# Side-chain swaps in an antibody Fv against a GIY-YIG domain-containing protein

The starting design is an antibody Fv that sits against a mostly helical face of its target, a GIY-YIG domain-containing protein. All structures and changes in binding described here come from computation, with none measured experimentally.

Target sequence: MKQAYIYILFNKPNGTLYVGVTSNLIKRIYEHKNKVADGFTKKYGVDKLGYYEIFDDIENAILRDKQLKGGSRAKKLELIINSNPNWRDLYEDLV

Starting design: VH: EVTLKESGPALVKPTQTLTLTCTFSGFSLTERRLGVGWIRQPPGKALEWLANINSEDKKYYNPSLKNRLTISKDTSKNQVVLTMTNMDPVDTATYYCARNKLGPFDVWGQGTMVTVSS VL: DIQMTQSPSSLSASVGDRVTITCLASEDISLLLAWYQQKPGKAPKLLIYAADYLQSGVPSRFSGSGSGTDYTLTISSLQPEDFATYYCQQYLSKLLTFGGGTKVEIK

Modelled complex:
């Protein structure tokens, strides 16, 4: 079964957010942390995992990614705070 | 230029405690992406990871040796210290410290040979 | 613990040969794998990280591939300076483990 993910990164609680989509969550977050994934996240130090969702279908993950990128900052903050109120770097749970 | 150098005794008697110091330059453990680890290699044998410490003072130990190992850092001195208790002749090895960059060890010290014998 | 099994334990090859070394993890390590080169009497040198990223300063004849539990280091055209022992290392877990090594010798 191939899985896909959407994810929201942050640099500090209530700070800068970044939404992405990937087929390999652990490697993609590693790439952001190692500053080899994206110019924006490199520039603003956005490398902590605040939230993610799992999909069995990449096309549904891409649709969700577009919904989140087109949505408000308040919606993204709500997703994080509801499941991760202490702003933990969730990457540490995956490795 | 990033460098690391191991220092400590070359000869240790069985049951004694080994203390090794890693002194490094060209980086600081104030950056969250960086850490320092210890790896040993008995003569003619494979690499064995011992311990890591990161900038947030999180410490990780090889489970088969964790009761014998303690790792600590002094960020102001750019030093990391490894202590290994109850040394035995099978612990004879070259001991390396190395910079850990989110998993891989990208810069290594030259290593220091530690012989454990009576 | 995640165990890493390298194969072969040694091989003989000629300059110009294509060499492949395999590393098998006891569980899926999600591409978080590094390769090292070590020459006698020297510290190891990082070659590849994240399964397929080439470390700065490493010649392009080195490449990595794989996924899940199966990973490969390839030297496309072996050079005299490539005769060494090679180690893989997983870092999915904070409890790091190395493979047993593969010695590449002159035929």
């Amino acid at each position: 079964m191939k899985q896909a993910y959407i994810y929201i990164l942050f640099n500090k609680p209530n700070g800068t957010l970044y939404v992405g989509v990937t087929s390999n969550l652990i490697k993609r977050i590693y790439e952001h942390k190692n500053k080899v994934a994206d110019g924006f996240t490199k520039k603003y130090g956005v490398d902590k995992l605040g939230y993610y969702e799992i999909f069995d279908d990449i096309e549904n993950a891409i649709l969700r990614d577009k919904q989140l990128k087109g949505g408000s900052r308040a919606k993204k903050l709500e997703l994080i705070i509801n499941s991760n109120p202490n702003w933990r770097d969730l990457y540490e749970d995956l490795v | 230029e990033v460098t690391l150098k191991e220092s400590g005794p070359a000869l240790v008697k069985p049951t004694q405690t080994l203390t090794l110091t890693c002194t490094f330059s060209g980086f600081s453990l104030t950056e969250r992406r960086l850490g320092v680890g210890w790896i040993r290699q008995p003569p003619g044998k494979a690499l064995e990871w011992l311990a890591n410490i990161n900038s947030e003072d999180k410490k990780y130990y090889n489970p088969s040796l964790k009761n014998r190992l303690t790792i600590s850092k002094d960020t102001s001195k750019n030093q990391v210290v490894l202590t290994m208790t109850n040394m035995d002749p099978v612990d004879t090895a070259t001991y390396y410290c190395a910079r850990n960059k989110l998993g891989p060890f990208d810069v290594w010290g030259q290593g220091t040979m530690v012989t454990v014998s009576s | 613990d995640i165990q890493m099994t390298q194969s072969p334990s040694s091989l003989s090859a000629s300059v110009g040969d294509r060499v492949t070394i395999t590393c098998l993890a006891s569980e899926d390590i999600s591409l978080l794998l590094a390769w090292y080169q070590q020459k006698p009497g020297k510290a190891p040198k990082l070659l590849i990280y994240a399964a397929d990223y080439l470390q700065s300063g490493v010649p392009s004849r080195f490449s990595g591939s794989g996924s899940g539990t199966d990973y490969t280091l390839t030297i496309s055209s072996l050079q005299p300076e490539d005769f060494a022992t090679y180690y893989c290392q997983q870092y999915l877990s904070k409890l790091l483990t190395f493979g047993g090594g593969t010695k590449v010798e002159i035929k």

HC and LC mark the antibody's heavy and light chains, each numbered sequentially from its first residue.

The light chain supplies most of the interface. LC Ser30, Leu32 and Leu92 gather around target Ile26, while LC Leu32, Tyr49, Ala50 and Tyr91 join HC Leu102 around target Tyr30. Salt bridges link LC Asp52 to target Lys27, LC Lys94 to target Glu92, and HC Arg32 to target Asp47.

Each mutant is compared with the parent sequence, meaning the best design up to that point.

## LC Leu32→Ile

LC Leu32, in CDR-L1, rests against target Ile26 and Tyr30. With its isomer isoleucine in that spot, predicted binding is greatly reduced, so leucine stays.

The mutant has no reliable docked arrangement from which to read contacts. Isoleucine branches closer to the backbone, which may make it an awkward fit despite its similar size and hydrophobicity.

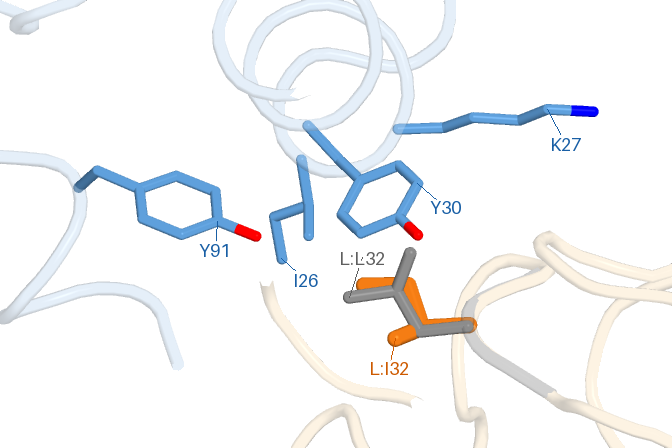
LC Leu32→Ile overlaid on the parent's pose, with the old side chain gray, the new one orange, and target Ile26, Lys27, Tyr30 and Tyr91 blue. Dashes in these pictures mark polar contacts in a single prediction; the discussion ignores those that don't recur across predictions.

## LC Leu92→Trp

This swap puts tryptophan in CDR-L3, where LC Leu92 touches target Ile26. The mutant is predicted to bind far worse and is dropped.

Its placement on the target is uncertain. A plausible explanation is that the rigid indole needs more room than the space beside target Ile26 offers.

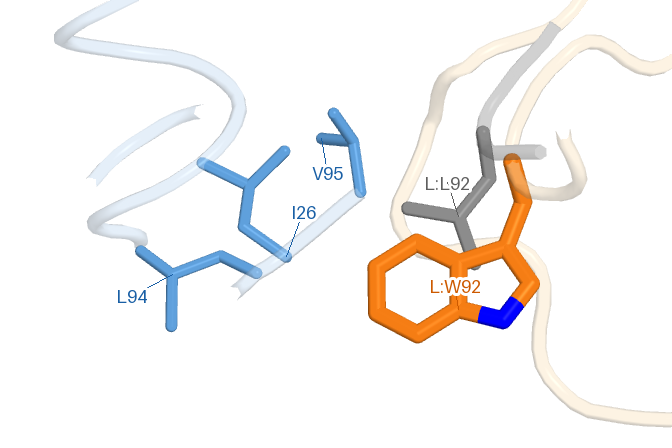
LC Leu92→Trp with target Ile26, Leu94 and Val95.

## HC Arg33→Tyr

HC Arg33, in CDR-H1, holds its positive charge near that of target Lys35. Predicted binding is improved with tyrosine, and this mutant becomes the parent sequence.

The tyrosine lies against target Lys33 and Asp47 and hydrogen-bonds to both. Elsewhere, LC Leu92 picks up contact with target Val95. The gain probably combines relief from charge repulsion with a side chain suited to both packing and polar contacts.

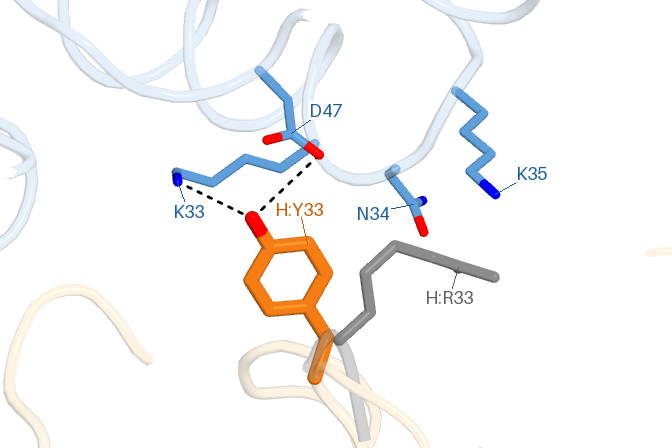
HC Arg33→Tyr with target Lys33, Asn34, Lys35 and Asp47.

## LC Ala50→Tyr

In CDR-L2, LC Ala50 sits against target Tyr30 and makes a backbone hydrogen bond to target Lys27. Swapping in tyrosine sharply reduces predicted binding, and alanine is kept.

No dependable pose emerges for this mutant. The backbone approaches the target closely here in the parent, so there is probably room for a methyl group but not a ring.

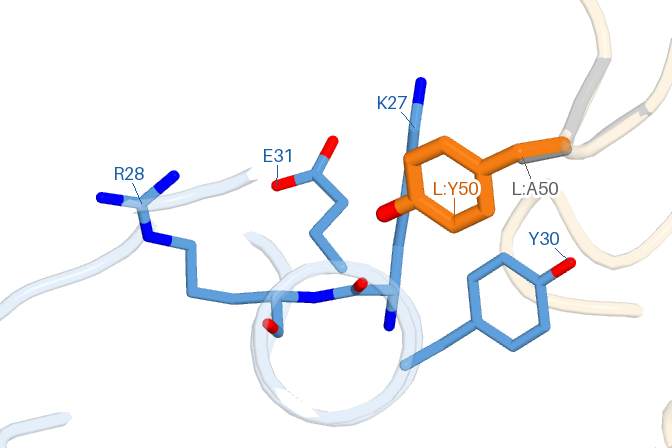
LC Ala50→Tyr overlaid on the parent's pose, with target Lys27, Arg28, Tyr30 and Glu31.

## LC Ser30→His

LC Ser30 is a small CDR-L1 residue touching target Ile26. The histidine mutant is predicted to bind better, so the swap is carried forward.

Histidine touches the same target residue and adds no new partner. Its ring may cover more of the isoleucine than serine can, though the contacts alone do not settle the reason.

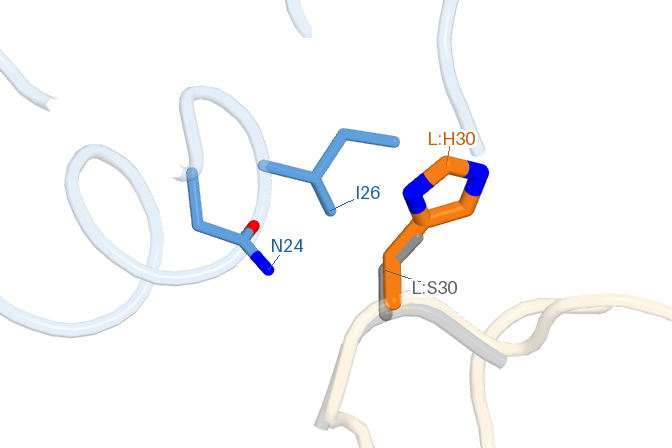
LC Ser30→His beside target Asn24 and Ile26.

## LC Tyr91→Leu

Here leucine replaces a CDR-L3 tyrosine that leans on target Tyr30. Predicted binding is essentially unchanged, and the parent sequence stays as it is.

Leucine only grazes target Tyr30, while HC Leu102 gains a backbone hydrogen bond to that residue. The new bond may offset the lost packing.

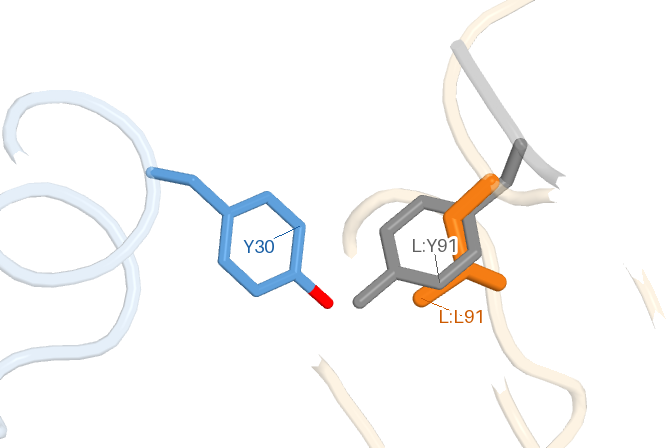
LC Tyr91→Leu beside target Tyr30.

## LC Tyr53→Lys

LC Tyr53, in CDR-L2, lies across target Lys27, Glu31 and Val36 and hydrogen-bonds to the glutamate. With lysine there, the Fv is predicted to bind worse, and the swap is not kept.

Lysine contacts target Glu31 and forms a salt bridge with it, but no longer touches Lys27 or Val36. A charge pair apparently cannot replace the ring's broader coverage.

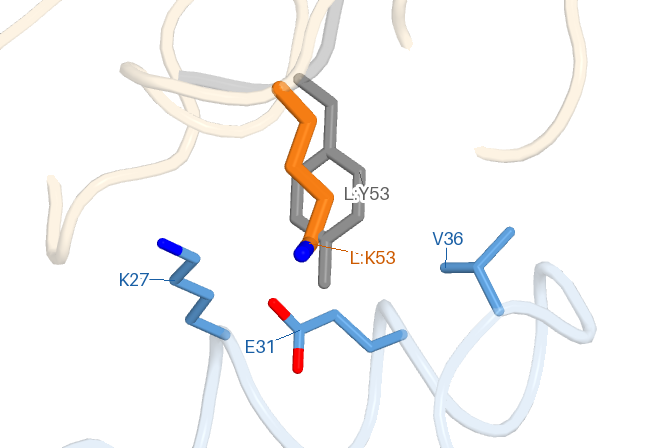
LC Tyr53→Lys with target Lys27, Glu31 and Val36.

## HC Tyr33→Ser

Serine takes the place of HC Tyr33, which packs against and hydrogen-bonds to target Lys33 and Asp47. Predicted binding is reduced, so tyrosine remains.

Serine makes no lasting contact with the target. Both residues are neutral and carry a hydroxyl, which suggests that tyrosine's reach and ring contribute something beyond removing the original arginine's charge.

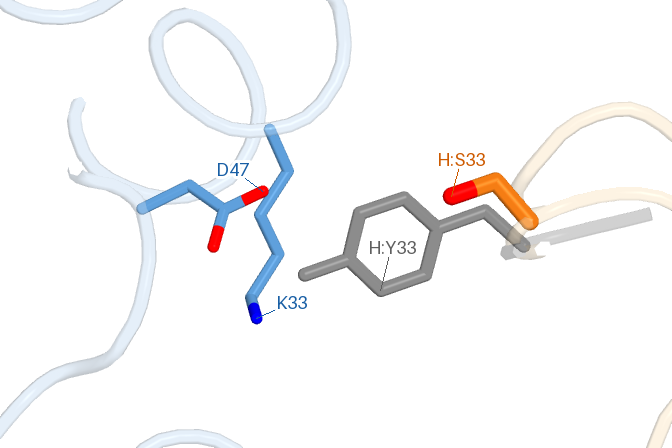
HC Tyr33→Ser with target Lys33 and Asp47.

## HC Lys101→Ile

HC Lys101, in CDR-H3, only brushes target Tyr30 and Asn34. Changing it to isoleucine gives a mutant that is predicted to bind worse and is set aside.

Isoleucine brushes the same residues plus target Ala37, and HC Arg32 no longer sits near the like charge of target Lys33. These contacts do not explain the loss.

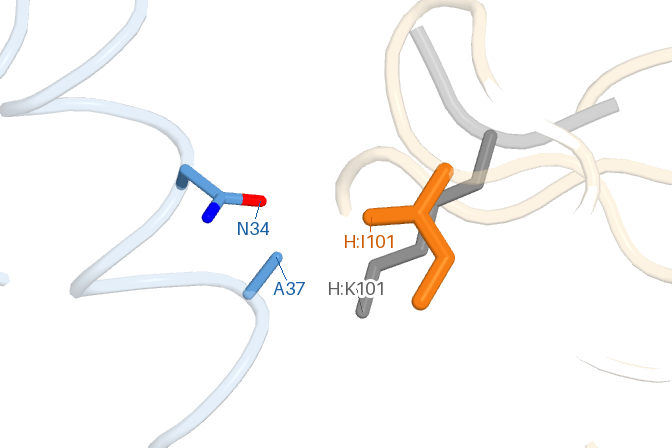
HC Lys101→Ile with target Asn34 and Ala37.

## LC Asp52→Trp

LC Asp52 provides CDR-L2's salt bridge to target Lys27. Predicted binding is greatly reduced when it becomes tryptophan, and the parent sequence keeps aspartate.

Tryptophan rests against target Lys27 but cannot pair with its charge. The Fv shifts, LC Ala50 loses its backbone hydrogen bond to that lysine, and HC Arg32 moves away from target Lys33. Losing the polar links to target Lys27 probably outweighs any added packing or relief from repulsion.

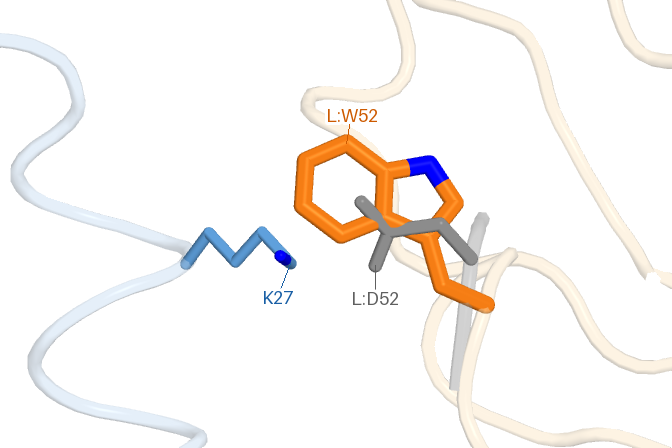
LC Asp52→Trp beside target Lys27.

## LC Tyr53→Gln

This mutant puts glutamine in place of LC Tyr53, the ring that spans target Lys27, Glu31 and Val36 and hydrogen-bonds to Glu31. It is predicted to bind worse, so tyrosine is retained.

Glutamine finds no stable partner. On the heavy-chain side, HC Tyr33 gains contact with target Val36 and Ala37, HC Lys101 meets target Ala37, and HC Arg32 is no longer close to target Lys33. As with lysine, a flexible polar side chain seems a poor substitute for the aromatic surface.

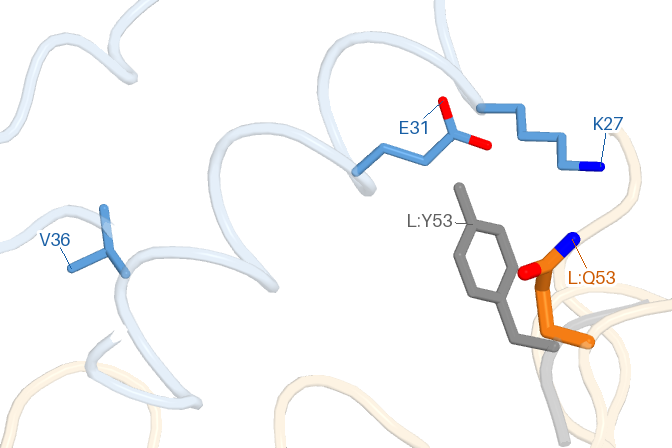
LC Tyr53→Gln with target Lys27, Glu31 and Val36.

## LC Tyr91→Phe

This swap removes just the hydroxyl from LC Tyr91, which sits against target Tyr30. Predicted binding is improved, and phenylalanine joins the parent sequence.

The ring still packs against target Tyr30. One reading is that the hydroxyl costs something to bury while the ring is useful. That would also fit leucine coming out level, since it gives up both.

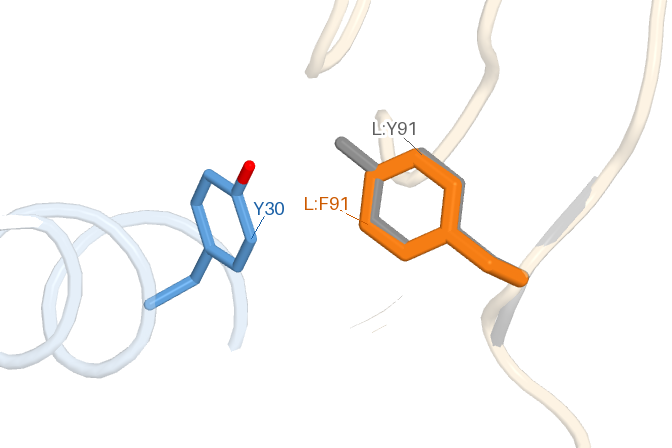
LC Tyr91→Phe beside target Tyr30.

## LC Asp52→Ile

Isoleucine replaces LC Asp52, the charge partner of target Lys27. The resulting Fv is predicted to bind much worse, so aspartate stays.

Isoleucine makes no persistent target contact. Target Lys27 also loses its backbone hydrogen bond with LC Ala50 and its packing with LC Tyr53. Together with the tryptophan result, this suggests that aspartate holds the lysine in position for the rest of CDR-L2.

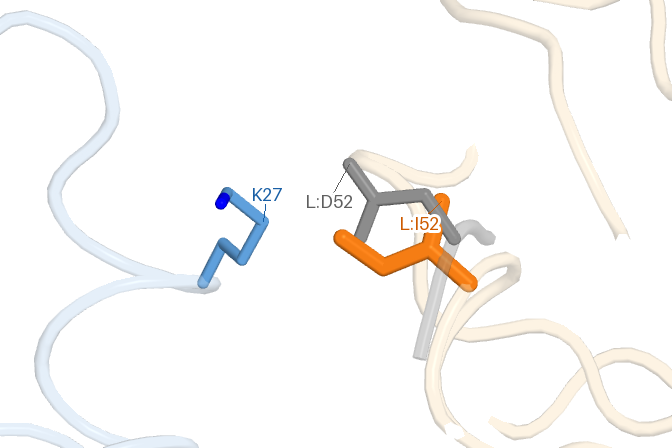
LC Asp52→Ile beside target Lys27.

## LC Leu32→Ile in the updated parent sequence

The same swap now goes into a background of HC Arg33→Tyr + LC Ser30→His + LC Tyr91→Phe, where LC Leu32 still touches target Ile26 and Tyr30. Predicted binding is reduced, though less severely than before, and leucine is kept.

This time the contacts can be read. Isoleucine touches target Ile26 and Lys27 but not Tyr30, and LC His30 gains a backbone hydrogen bond to target Asn24. A loss in both backgrounds points to a preference for leucine's shape.

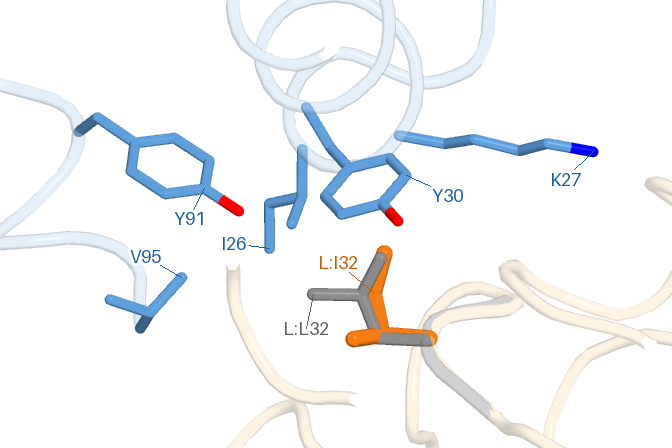
LC Leu32→Ile with target Ile26, Lys27, Tyr30, Tyr91 and Val95.

## LC Leu31→Gly

LC Leu31, in CDR-L1, lies against target Lys27, and glycine removes its side chain entirely. This mutant is predicted to bind better and becomes the parent sequence.

Glycine has no consistent target contact, and LC Tyr53 stops touching target Lys27, but LC His30 gains a backbone hydrogen bond to target Asn24. Glycine may let the loop settle more comfortably. The bond alone is no guarantee, since it also appears in LC Leu32→Ile, where predicted binding is reduced.

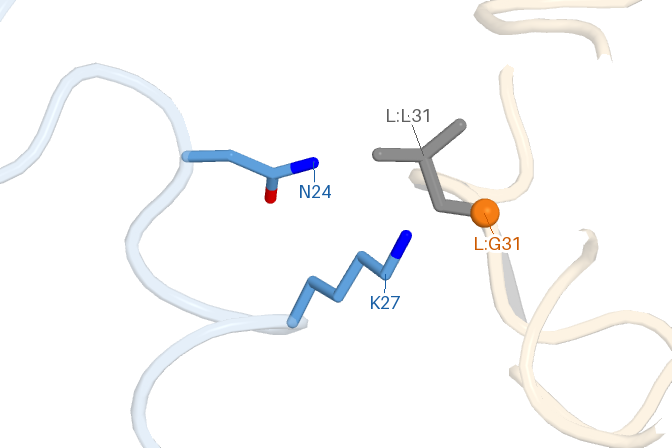
LC Leu31→Gly with target Asn24 and Lys27.

## HC Arg33→Tyr + LC Ser30→His + LC Leu31→Gly + LC Tyr91→Phe

The best design in the series carries these four swaps. It is predicted to bind far better than the starting design, and its interface is modelled with confidence.

Final design: VH: EVTLKESGPALVKPTQTLTLTCTFSGFSLTERYLGVGWIRQPPGKALEWLANINSEDKKYYNPSLKNRLTISKDTSKNQVVLTMTNMDPVDTATYYCARNKLGPFDVWGQGTMVTVSS VL: DIQMTQSPSSLSASVGDRVTITCLASEDIHGLLAWYQQKPGKAPKLLIYAADYLQSGVPSRFSGSGSGTDYTLTISSLQPEDFATYYCQQFLSKLLTFGGGTKVEIK

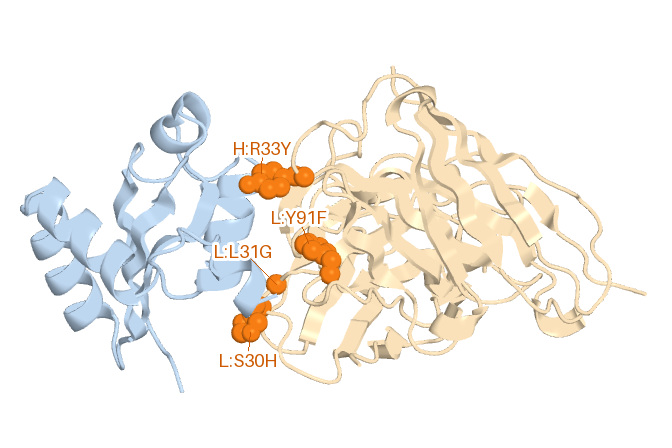
The whole final complex, with the target pale blue, the Fv pale orange, and the side chains that differ from the start as orange spheres.

## What this target wants from a binder

The predictions favor closely fitted, largely nonpolar packing around target Ile26 and Tyr30. LC His30, Leu32 and Leu92 cover the isoleucine, while LC Tyr49, Ala50 and Phe91 and HC Leu102 surround the tyrosine. Among the residues compared, phenylalanine is preferred at LC 91, histidine at LC 30 and glycine at neighboring LC 31.

On the polar parts of the site, they favor aspartate at LC 52 to pair with target Lys27, and tyrosines that can both pack and hydrogen-bond: LC Tyr53 at target Glu31 and Val36, and HC Tyr33 at target Lys33 and Asp47. The salt bridges from HC Arg32 and LC Lys94 are present in both the starting and final designs, but no swap tests their value.

The predictions weigh most heavily against large aromatics at LC 50 or 92 and hydrophobic replacements for LC Asp52. They also disfavor isoleucine at LC 32 or HC 101, arginine or serine at HC 33, and flexible polar side chains in place of the ring at LC 53.